# Reading the interface of a minibinder for AlpA

The target was AlpA, a phage transcriptional regulator from Pseudomonadota, in a sequence that may cover just one domain: MQHQTFDIPQTGYVRQIQLVGDYRTGARGVLPFSATTLWRRVRAGTFPAPIKLSRRITCWRAEDVRAWIESAGEATK

The starting design was an 80-residue minibinder: MDVRDEYREELKPYSAKQIKKILAEDIIDVGFQLEWFLKNGPKDDGGFDEELDEILSNAATHLSLIDEAIKEREREEAAQ

Predicted structure:
Amino acid sequence: MQHQTFDIPQTGYVRQIQLVGDYRTGARGVLPFSATTLWRRVRAGTFPAPIKLSRRITCWRAEDVRAWIESAGEATK
Amino acid sequence: MDVRDEYREELKPYSAKQIKKILAEDIIDVGFQLEWFLKNGPKDDGGFDEELDEILSNAATHLSLIDEAIKEREREEAAQ
Repeated sequence: MQHQTFDIPQTGYVRQIQLVGDYRTGARGVLPFSATTLWRRVRAGTFPAPIKLSRRITCWRAEDVRAWIESAGEATK
Repeated sequence: MDVRDEYREELKPYSAKQIKKILAEDIIDVGFQLEWFLKNGPKDDGGFDEELDEILSNAATHLSLIDEAIKEREREEAAQ
């Protein structure tokens, strides 16, 4: 059930700018909150922790993000 | 509308005092992101400078938007 997340692949990895956008360029993300909210939720354990795909790539597993969206669909802030 | 404009709109219902609290909270969140980067990021020159610069420049732009909103709100409140 992936109705709000069709830009996020079923599997694979997504980067921060895909999730929350990029203030430097103005690009919008697929999630309705800012980078600071993202990291606040990571710290609190209420959003999945990122992984390092390589030493240069911080990302999230697409499956983890989709699971979060599904569980939080009625109360995202 | 780009993400910067979205953020400006998000801040509109708040007073200068409330936005200053948001600034303080966002600084803490940037700090956590940097801490995570230092613990988990590259330890050599390969990707360290590039990823750090991305974090810092995005954060600087973000905090500039918050400062802009505070100053705008203070001018509005002074005119009331």

The site on AlpA combined a loop carrying Tyr23, Arg24 and Arg28, a helix displaying Thr36, Trp39, Arg40 and Arg43, and strands bearing Lys52 and Thr58. It thus offered aromatic surfaces amid plenty of positive charge. The binder's first and third helices met the loop, its second helix lay against the target helix, and its second and third helices reached the strands.

Each variant was made from the working design, the best one up to that point, and compared with it. All structures and outcomes here were computed, so even the plausible ones remain unmeasured predictions.

## The target loop and the helix arginines

The first variant combined R4W in the binder's first helix with E54Y in its third, and the modelled interaction got much weaker. Arg4 had rested against target Tyr23, while Glu54 had formed a salt bridge with target Arg24. The variant could not be placed reliably on AlpA. Trading flexible, charged side chains for bulky rings may have spoiled the fit, but either replacement could have been responsible.

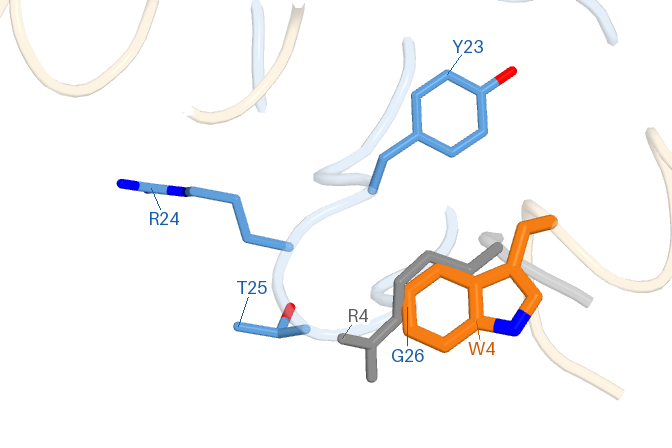
R4W beside target Tyr23, Arg24, Thr25 and Gly26, with the old side chain in gray, the new one in orange and the target's residues in blue. These views use one predicted model apiece and draw its polar contacts as dashes; the text counts only contacts that most of the models share.

Pairing D29N in the second helix with E50D in the third left the score about level, and neither was kept. Asp29 had made salt bridges with target Arg40 and Arg43. Asn29 still lay against target Thr36 and Arg40, and it hydrogen-bonded to Arg43 and the Thr36 backbone. Position 50 had no lasting contact in either form. The hydrogen bonds, or a new salt bridge from binder Asp45 to target Arg55, may have offset the lost charge.

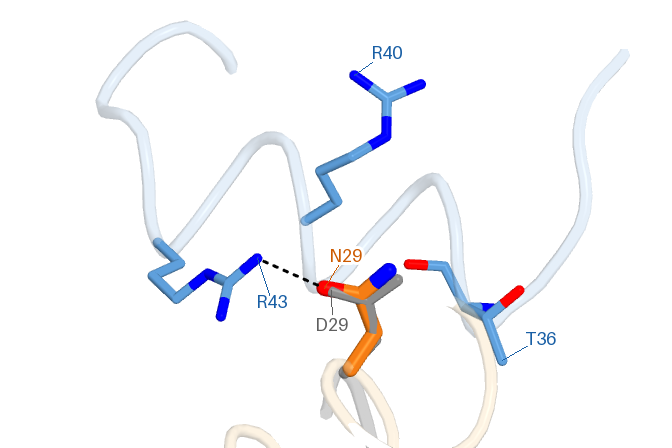
D29N with target Thr36, Arg40 and Arg43.

I28E, in the second helix, made no appreciable difference to the modelled interaction. Ile28 only grazed target Arg43, and glutamate did the same, while binder Val3 lost touch with target Arg28. Placing an acid near an arginine was not enough to create a salt bridge, and Ile28 stayed.

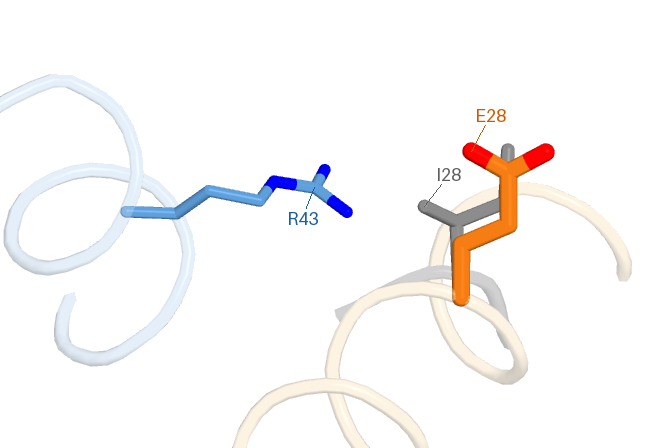
I28E near target Arg43.

The variant carrying D29S and E51V was inferior by the score. It removed the acid at binder position 29, which had paired with target Arg40 and Arg43, along with Glu51 of the third helix, which had paired with target Lys52 and hydrogen-bonded to Thr58. No dependable binding arrangement emerged. Losing acids opposite such a basic surface was a plausible cause, though their separate effects remained unknown.

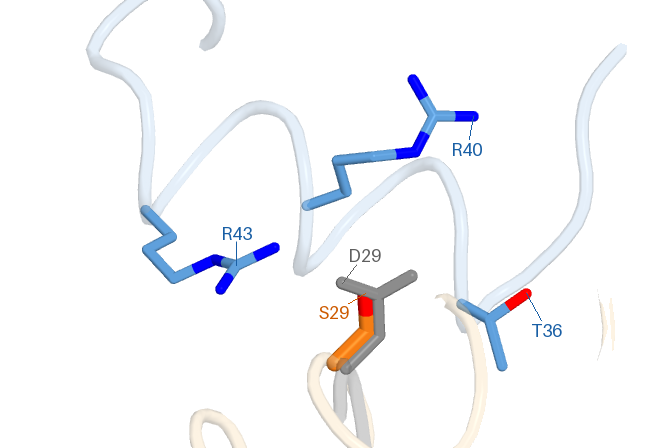
D29S with target Thr36, Arg40 and Arg43.

## Around target Lys52, Tyr23 and Arg43

With G41T in the loop after the second helix and T61A in the third helix, the modelled interaction got much stronger. Gly41 had scarcely reached target Lys52, whereas threonine leaned on it and formed a hydrogen bond. Ala61 preserved the old threonine's contact with target Tyr23 and added Arg24. Hydrogen bonds also appeared from binder Arg4 to the target Thr25 backbone and from binder Ser57 to target Arg24.

A new polar side chain in one place and a closer fit in the other could both have helped, but neither was tested alone. Both replacements entered the working design.

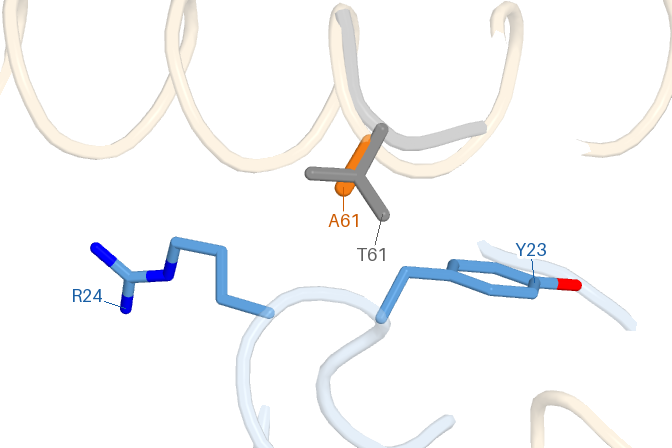
T61A beside target Tyr23 and Arg24.

I28L scored about the same as this new working design and was not adopted. Leucine, like isoleucine, only brushed target Arg43. Together with the glutamate result, this suggested that binder position 28 lay too far toward the rim to matter much.

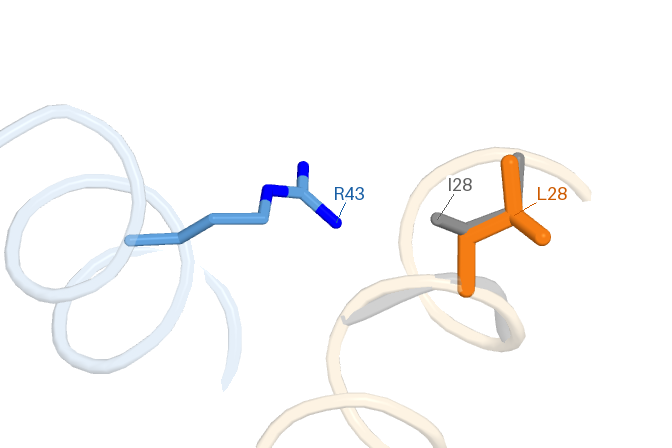
I28L near target Arg43.

Further along the second helix, F32D proved far inferior by the score. Phe32 had covered target Trp39, Val42 and Arg43. Aspartate stayed against Arg43 and even formed a salt bridge with it, but gave up the tryptophan and valine. An ion pair, which has to compete with water, apparently could not repay the loss of a ring lying on a hydrophobic patch.

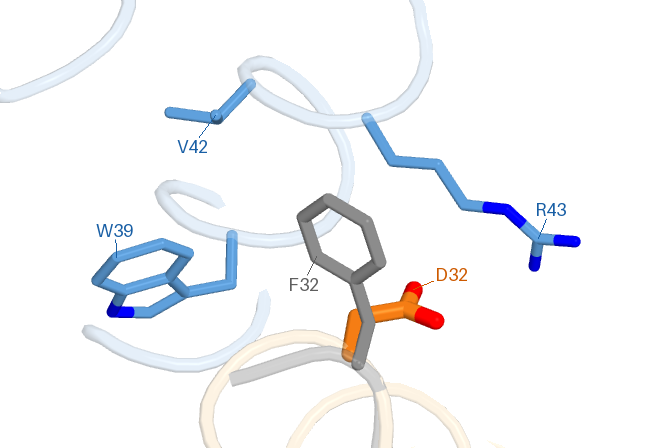
F32D with target Trp39, Val42 and Arg43.

## The neighbours of target Tyr23

V3W, in the first helix, greatly weakened the modelled interaction. Val3 had nestled among target Tyr23, Gly26, Ala27 and Arg28, close enough for its backbone to hydrogen-bond with that of Gly26. The tryptophan variant gave no trustworthy placement, so its contacts could not be read. Its large indole ring was probably too much for a nook that suited valine.

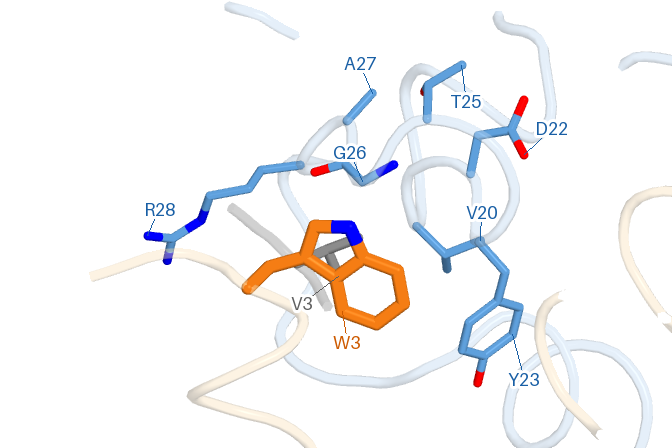
V3W among target residues including Tyr23, Gly26, Ala27 and Arg28.

In the third helix, H62E produced a much weaker modelled interaction. His62 had sat against target Tyr23 and Thr36. Glutamate retained those neighbours and added a hydrogen bond to Thr36, although binder Thr41 stopped leaning on target Lys52. These contacts did not explain so large a drop. One possibility was the cost of partly burying a carboxylate without a positive partner.

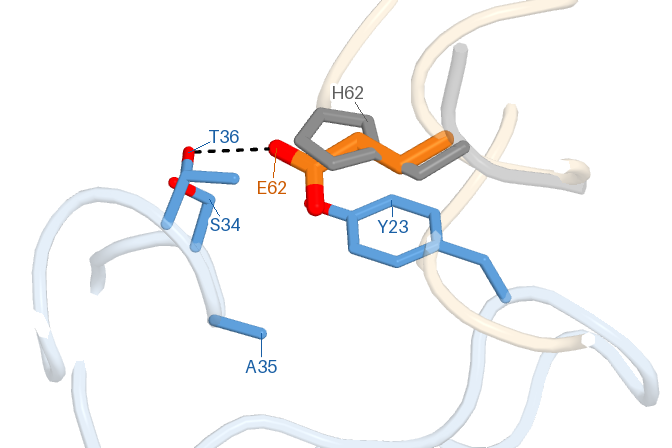
H62E with target Tyr23, Ser34, Ala35 and Thr36.

Y7F in the first helix came together with P42Q in the loop after the second, and the pair was far inferior by the score. Phe7 still met target Tyr23 despite lacking the hydroxyl, while Gln42 lost proline's faint contact with target Arg55. Elsewhere, binder Phe37 settled against target Trp39 and Thr58, and binder Glu51 against Arg56. Binder Thr41 lost its packing with target Lys52, and Ser57 its hydrogen bond to Arg24. Removing proline may have loosened the binder loop, but the missing hydroxyl could not be ruled out.

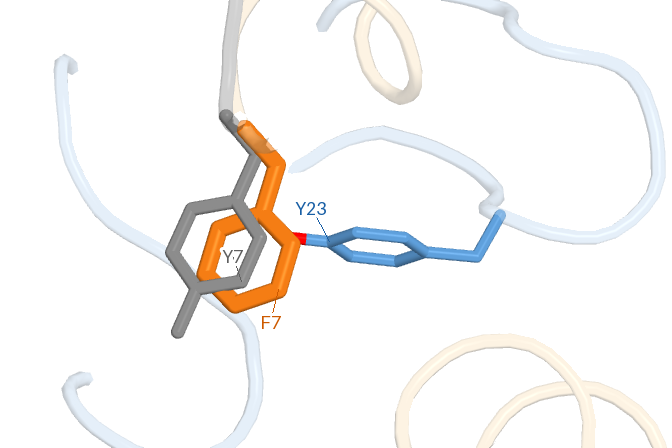
Y7F beside target Tyr23.

## Along the target helix

E25R, in the second helix, strengthened the modelled interaction and joined the working design. Glu25 had hardly touched target Arg40, whereas arginine lay against it, bringing like charges close together. Charge alone would have argued against this replacement. Arginines can stack their flat guanidinium groups, however, and nearby binder acids such as Asp26 and Asp29 may have softened the repulsion enough for the added packing to pay off.

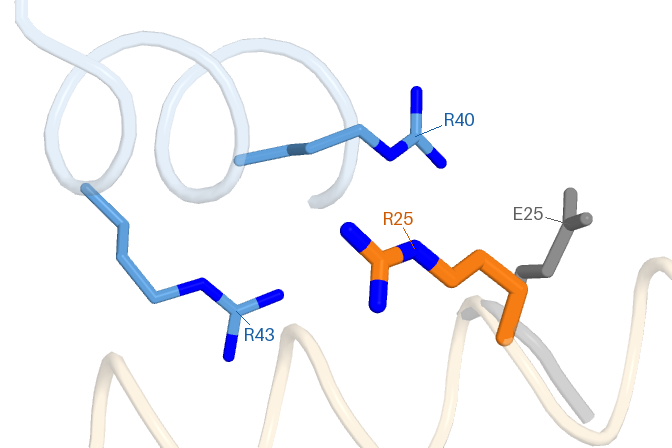
E25R near target Arg40 and Arg43.

The H62R variant was inferior by the score. Arginine kept histidine's contact with target Tyr23 but let go of Thr36. Binder Glu54 gained salt bridges to target Arg15 and Arg24, and binder Asn58 a hydrogen bond to Asp22. Against that, binder Asp26 lost its salt bridge to target Arg40, and Ser57 its hydrogen bond to Arg24. Since both charges had now fared poorly at position 62, histidine's compact, often neutral ring seemed the better fit.

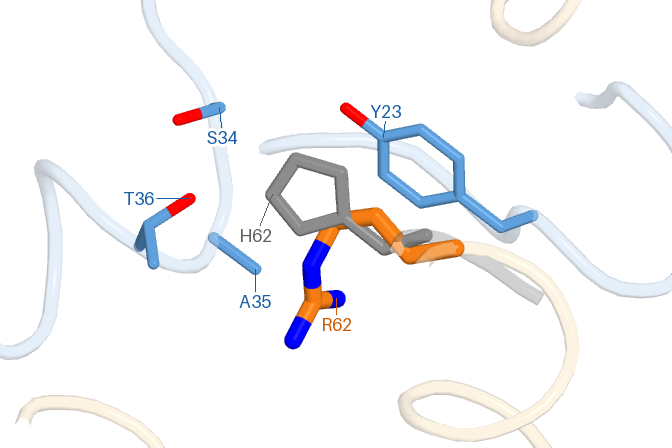
H62R with target Tyr23, Ser34, Ala35 and Thr36.

When the second helix received W36H, the modelled interaction got weaker. Trp36 had stretched from target Trp39 to Pro50, Lys52 and Thr58, linking the helix to the strands. Histidine reached only Trp39 and Pro50, and binder Asn40 and Thr41 also lost their packing against target Lys52. The smaller, more polar ring probably could not cover this broad surface.

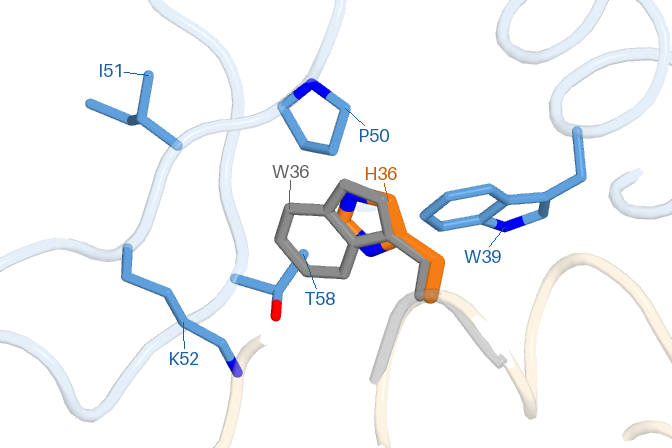
W36H with target Trp39, Pro50, Ile51, Lys52 and Thr58.

Combining D26E in the second helix with H62Q also weakened the modelled interaction. Glu26 still touched and hydrogen-bonded to target Thr36, but lacked aspartate's salt bridge to Arg40. Gln62 held on to target Tyr23 and lost Thr36. Binder Asn58 gained contact with Tyr23, while binder Val3 and Asn40 parted from target Arg28 and Lys52, respectively. The result was consistent with a preference for histidine at position 62, though the longer acid could have contributed.

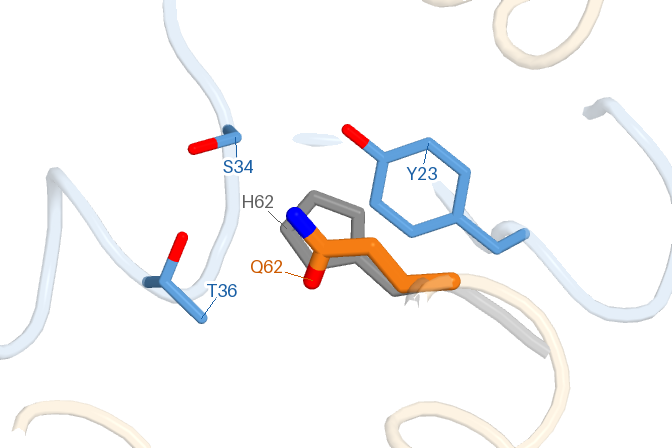
H62Q with target Tyr23, Ser34 and Thr36.

## From the target strands back to the helix and loop

E51Y, in the third helix, was far inferior by the score. Tyrosine exchanged glutamate's salt bridge to target Lys52 and hydrogen bond to Thr58 for packing against Arg56 and hydrogen bonds to the backbone of Arg56 and Ile57. Binder Asn40 and Thr41 no longer rested on Lys52, and binder Asp45 shifted its packing from target Arg56 to Arg55. Glu51 therefore seemed to help organize the region around the lysine, a role the new contacts did not fill.

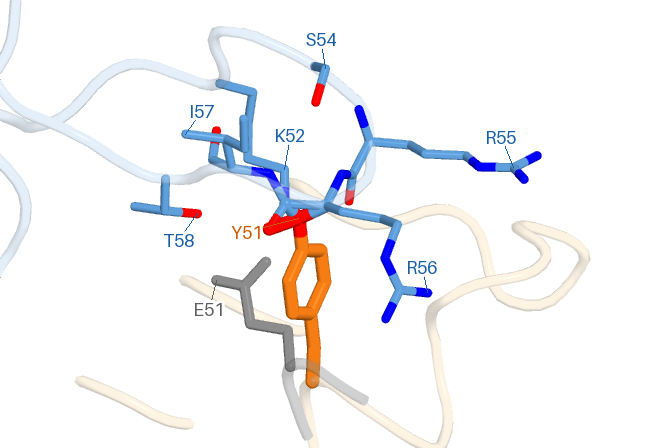
E51Y among target residues including Lys52, Arg56, Ile57 and Thr58.

With D29Q, the modelled interaction became weaker. Glutamine remained against target Thr36 and Arg40 but could not form aspartate's salt bridge to Arg40. Binder Arg25 also left Arg40, and Asp26 lost its hydrogen bond to target Thr36. New packing of binder Phe32 on Arg40 and a salt bridge from binder Glu35 to Arg43 did not compensate. Because neutral asparagine had been tolerated in an earlier paired variant, glutamine's extra length may have mattered as well as its lack of charge.

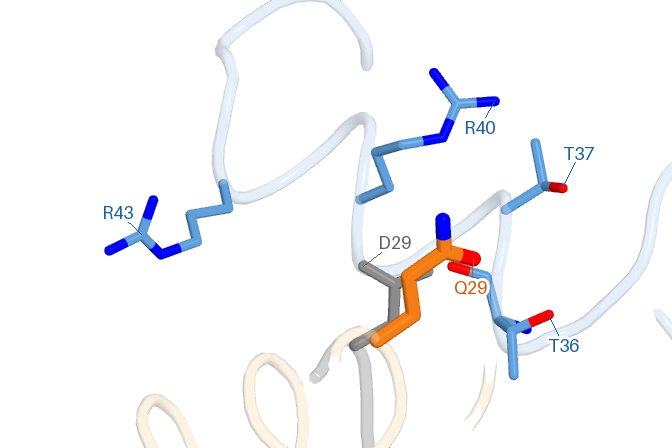
D29Q with target Thr36, Thr37, Arg40 and Arg43.

F32Y left the modelled interaction essentially unchanged, so Phe32 remained. Tyrosine kept target Trp39 and Arg43 but lost Val42, while binder Glu54 gained a salt bridge to target Arg15. Set beside the aspartate result, this suggested that an aromatic ring against Trp39 was the important feature at position 32.

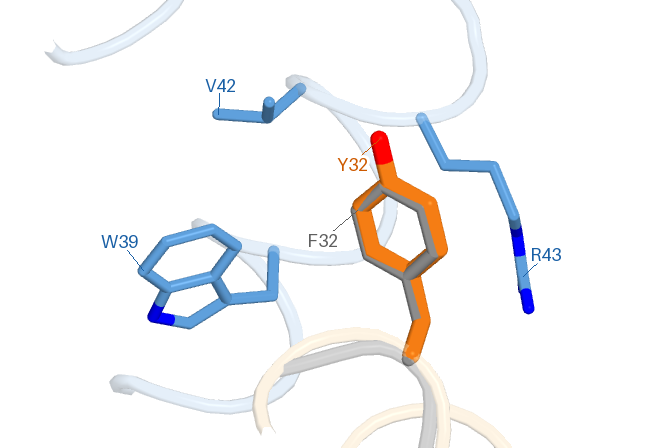
F32Y with target Trp39, Val42 and Arg43.

S57G, in the third helix, was superior by the score and was kept. Serine's hydrogen bond to target Arg24 disappeared, leaving glycine in only marginal contact. Binder Asp53 instead formed a salt bridge with Arg24, and binder Asn58 came to rest on target Asp22. Near the binder's N-terminus, Asp2 lost contact with target Gly26, and Val3 and Arg4 lost hydrogen bonds to the backbone of Gly26 and Thr25, respectively. Glycine usually destabilizes a helix, but here it may have given Arg24 room to reach a charged partner.

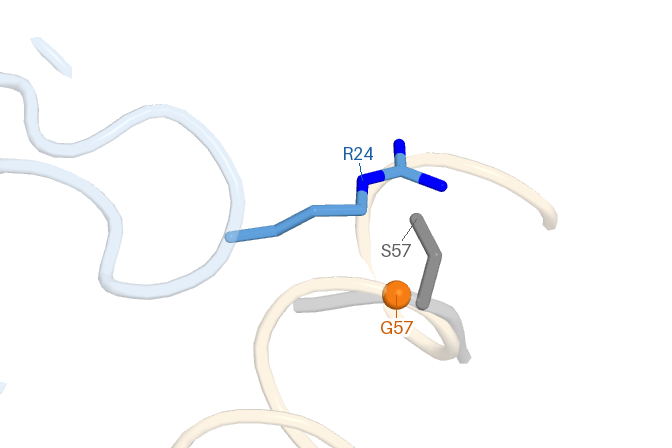
S57G beside target Arg24.

## The whole interface

The best design overall carried E25R, G41T, S57G and T61A, and its modelled interaction was much stronger than that of the start. Its sequence was: MDVRDEYREELKPYSAKQIKKILARDIIDVGFQLEWFLKNTPKDDGGFDEELDEILGNAAAHLSLIDEAIKEREREEAAQ

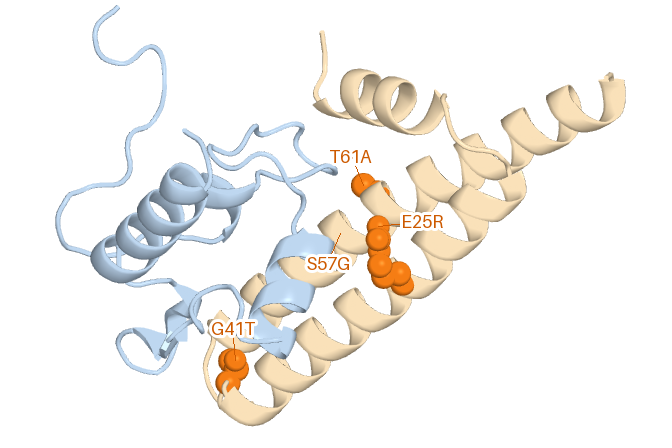
The final complex, with the target in pale blue, the binder in pale orange and the side chains that differ from the start as orange spheres.

The predictions favored an aromatic centre on the binder's second helix, with phenylalanine or tyrosine at position 32 and tryptophan at 36 covering target Trp39 and its neighbours. Around it, they favored binder Glu51 paired with target Lys52, a short polar residue such as aspartate at 29, and arginine over glutamate at 25, both beside target Arg40. Binder position 28 was indifferent to the replacements tried.

Against the target's Tyr23 loop, the preferred binder residues were compact: valine at 3, histidine at 62 and glycine at 57, the last accompanied by a salt bridge from Asp53 to target Arg24. Binder Ala61 beside this loop and Thr41 beside target Lys52 were favored as a pair.

The predictions argued against bulky rings at binder positions 3 and 51, smaller polar residues at 32 and 36, a longer amide at 29, and either glutamate or arginine at 62. Although the site was rich in positive charge, they favored acids only where these could reach a partner without sacrificing aromatic packing.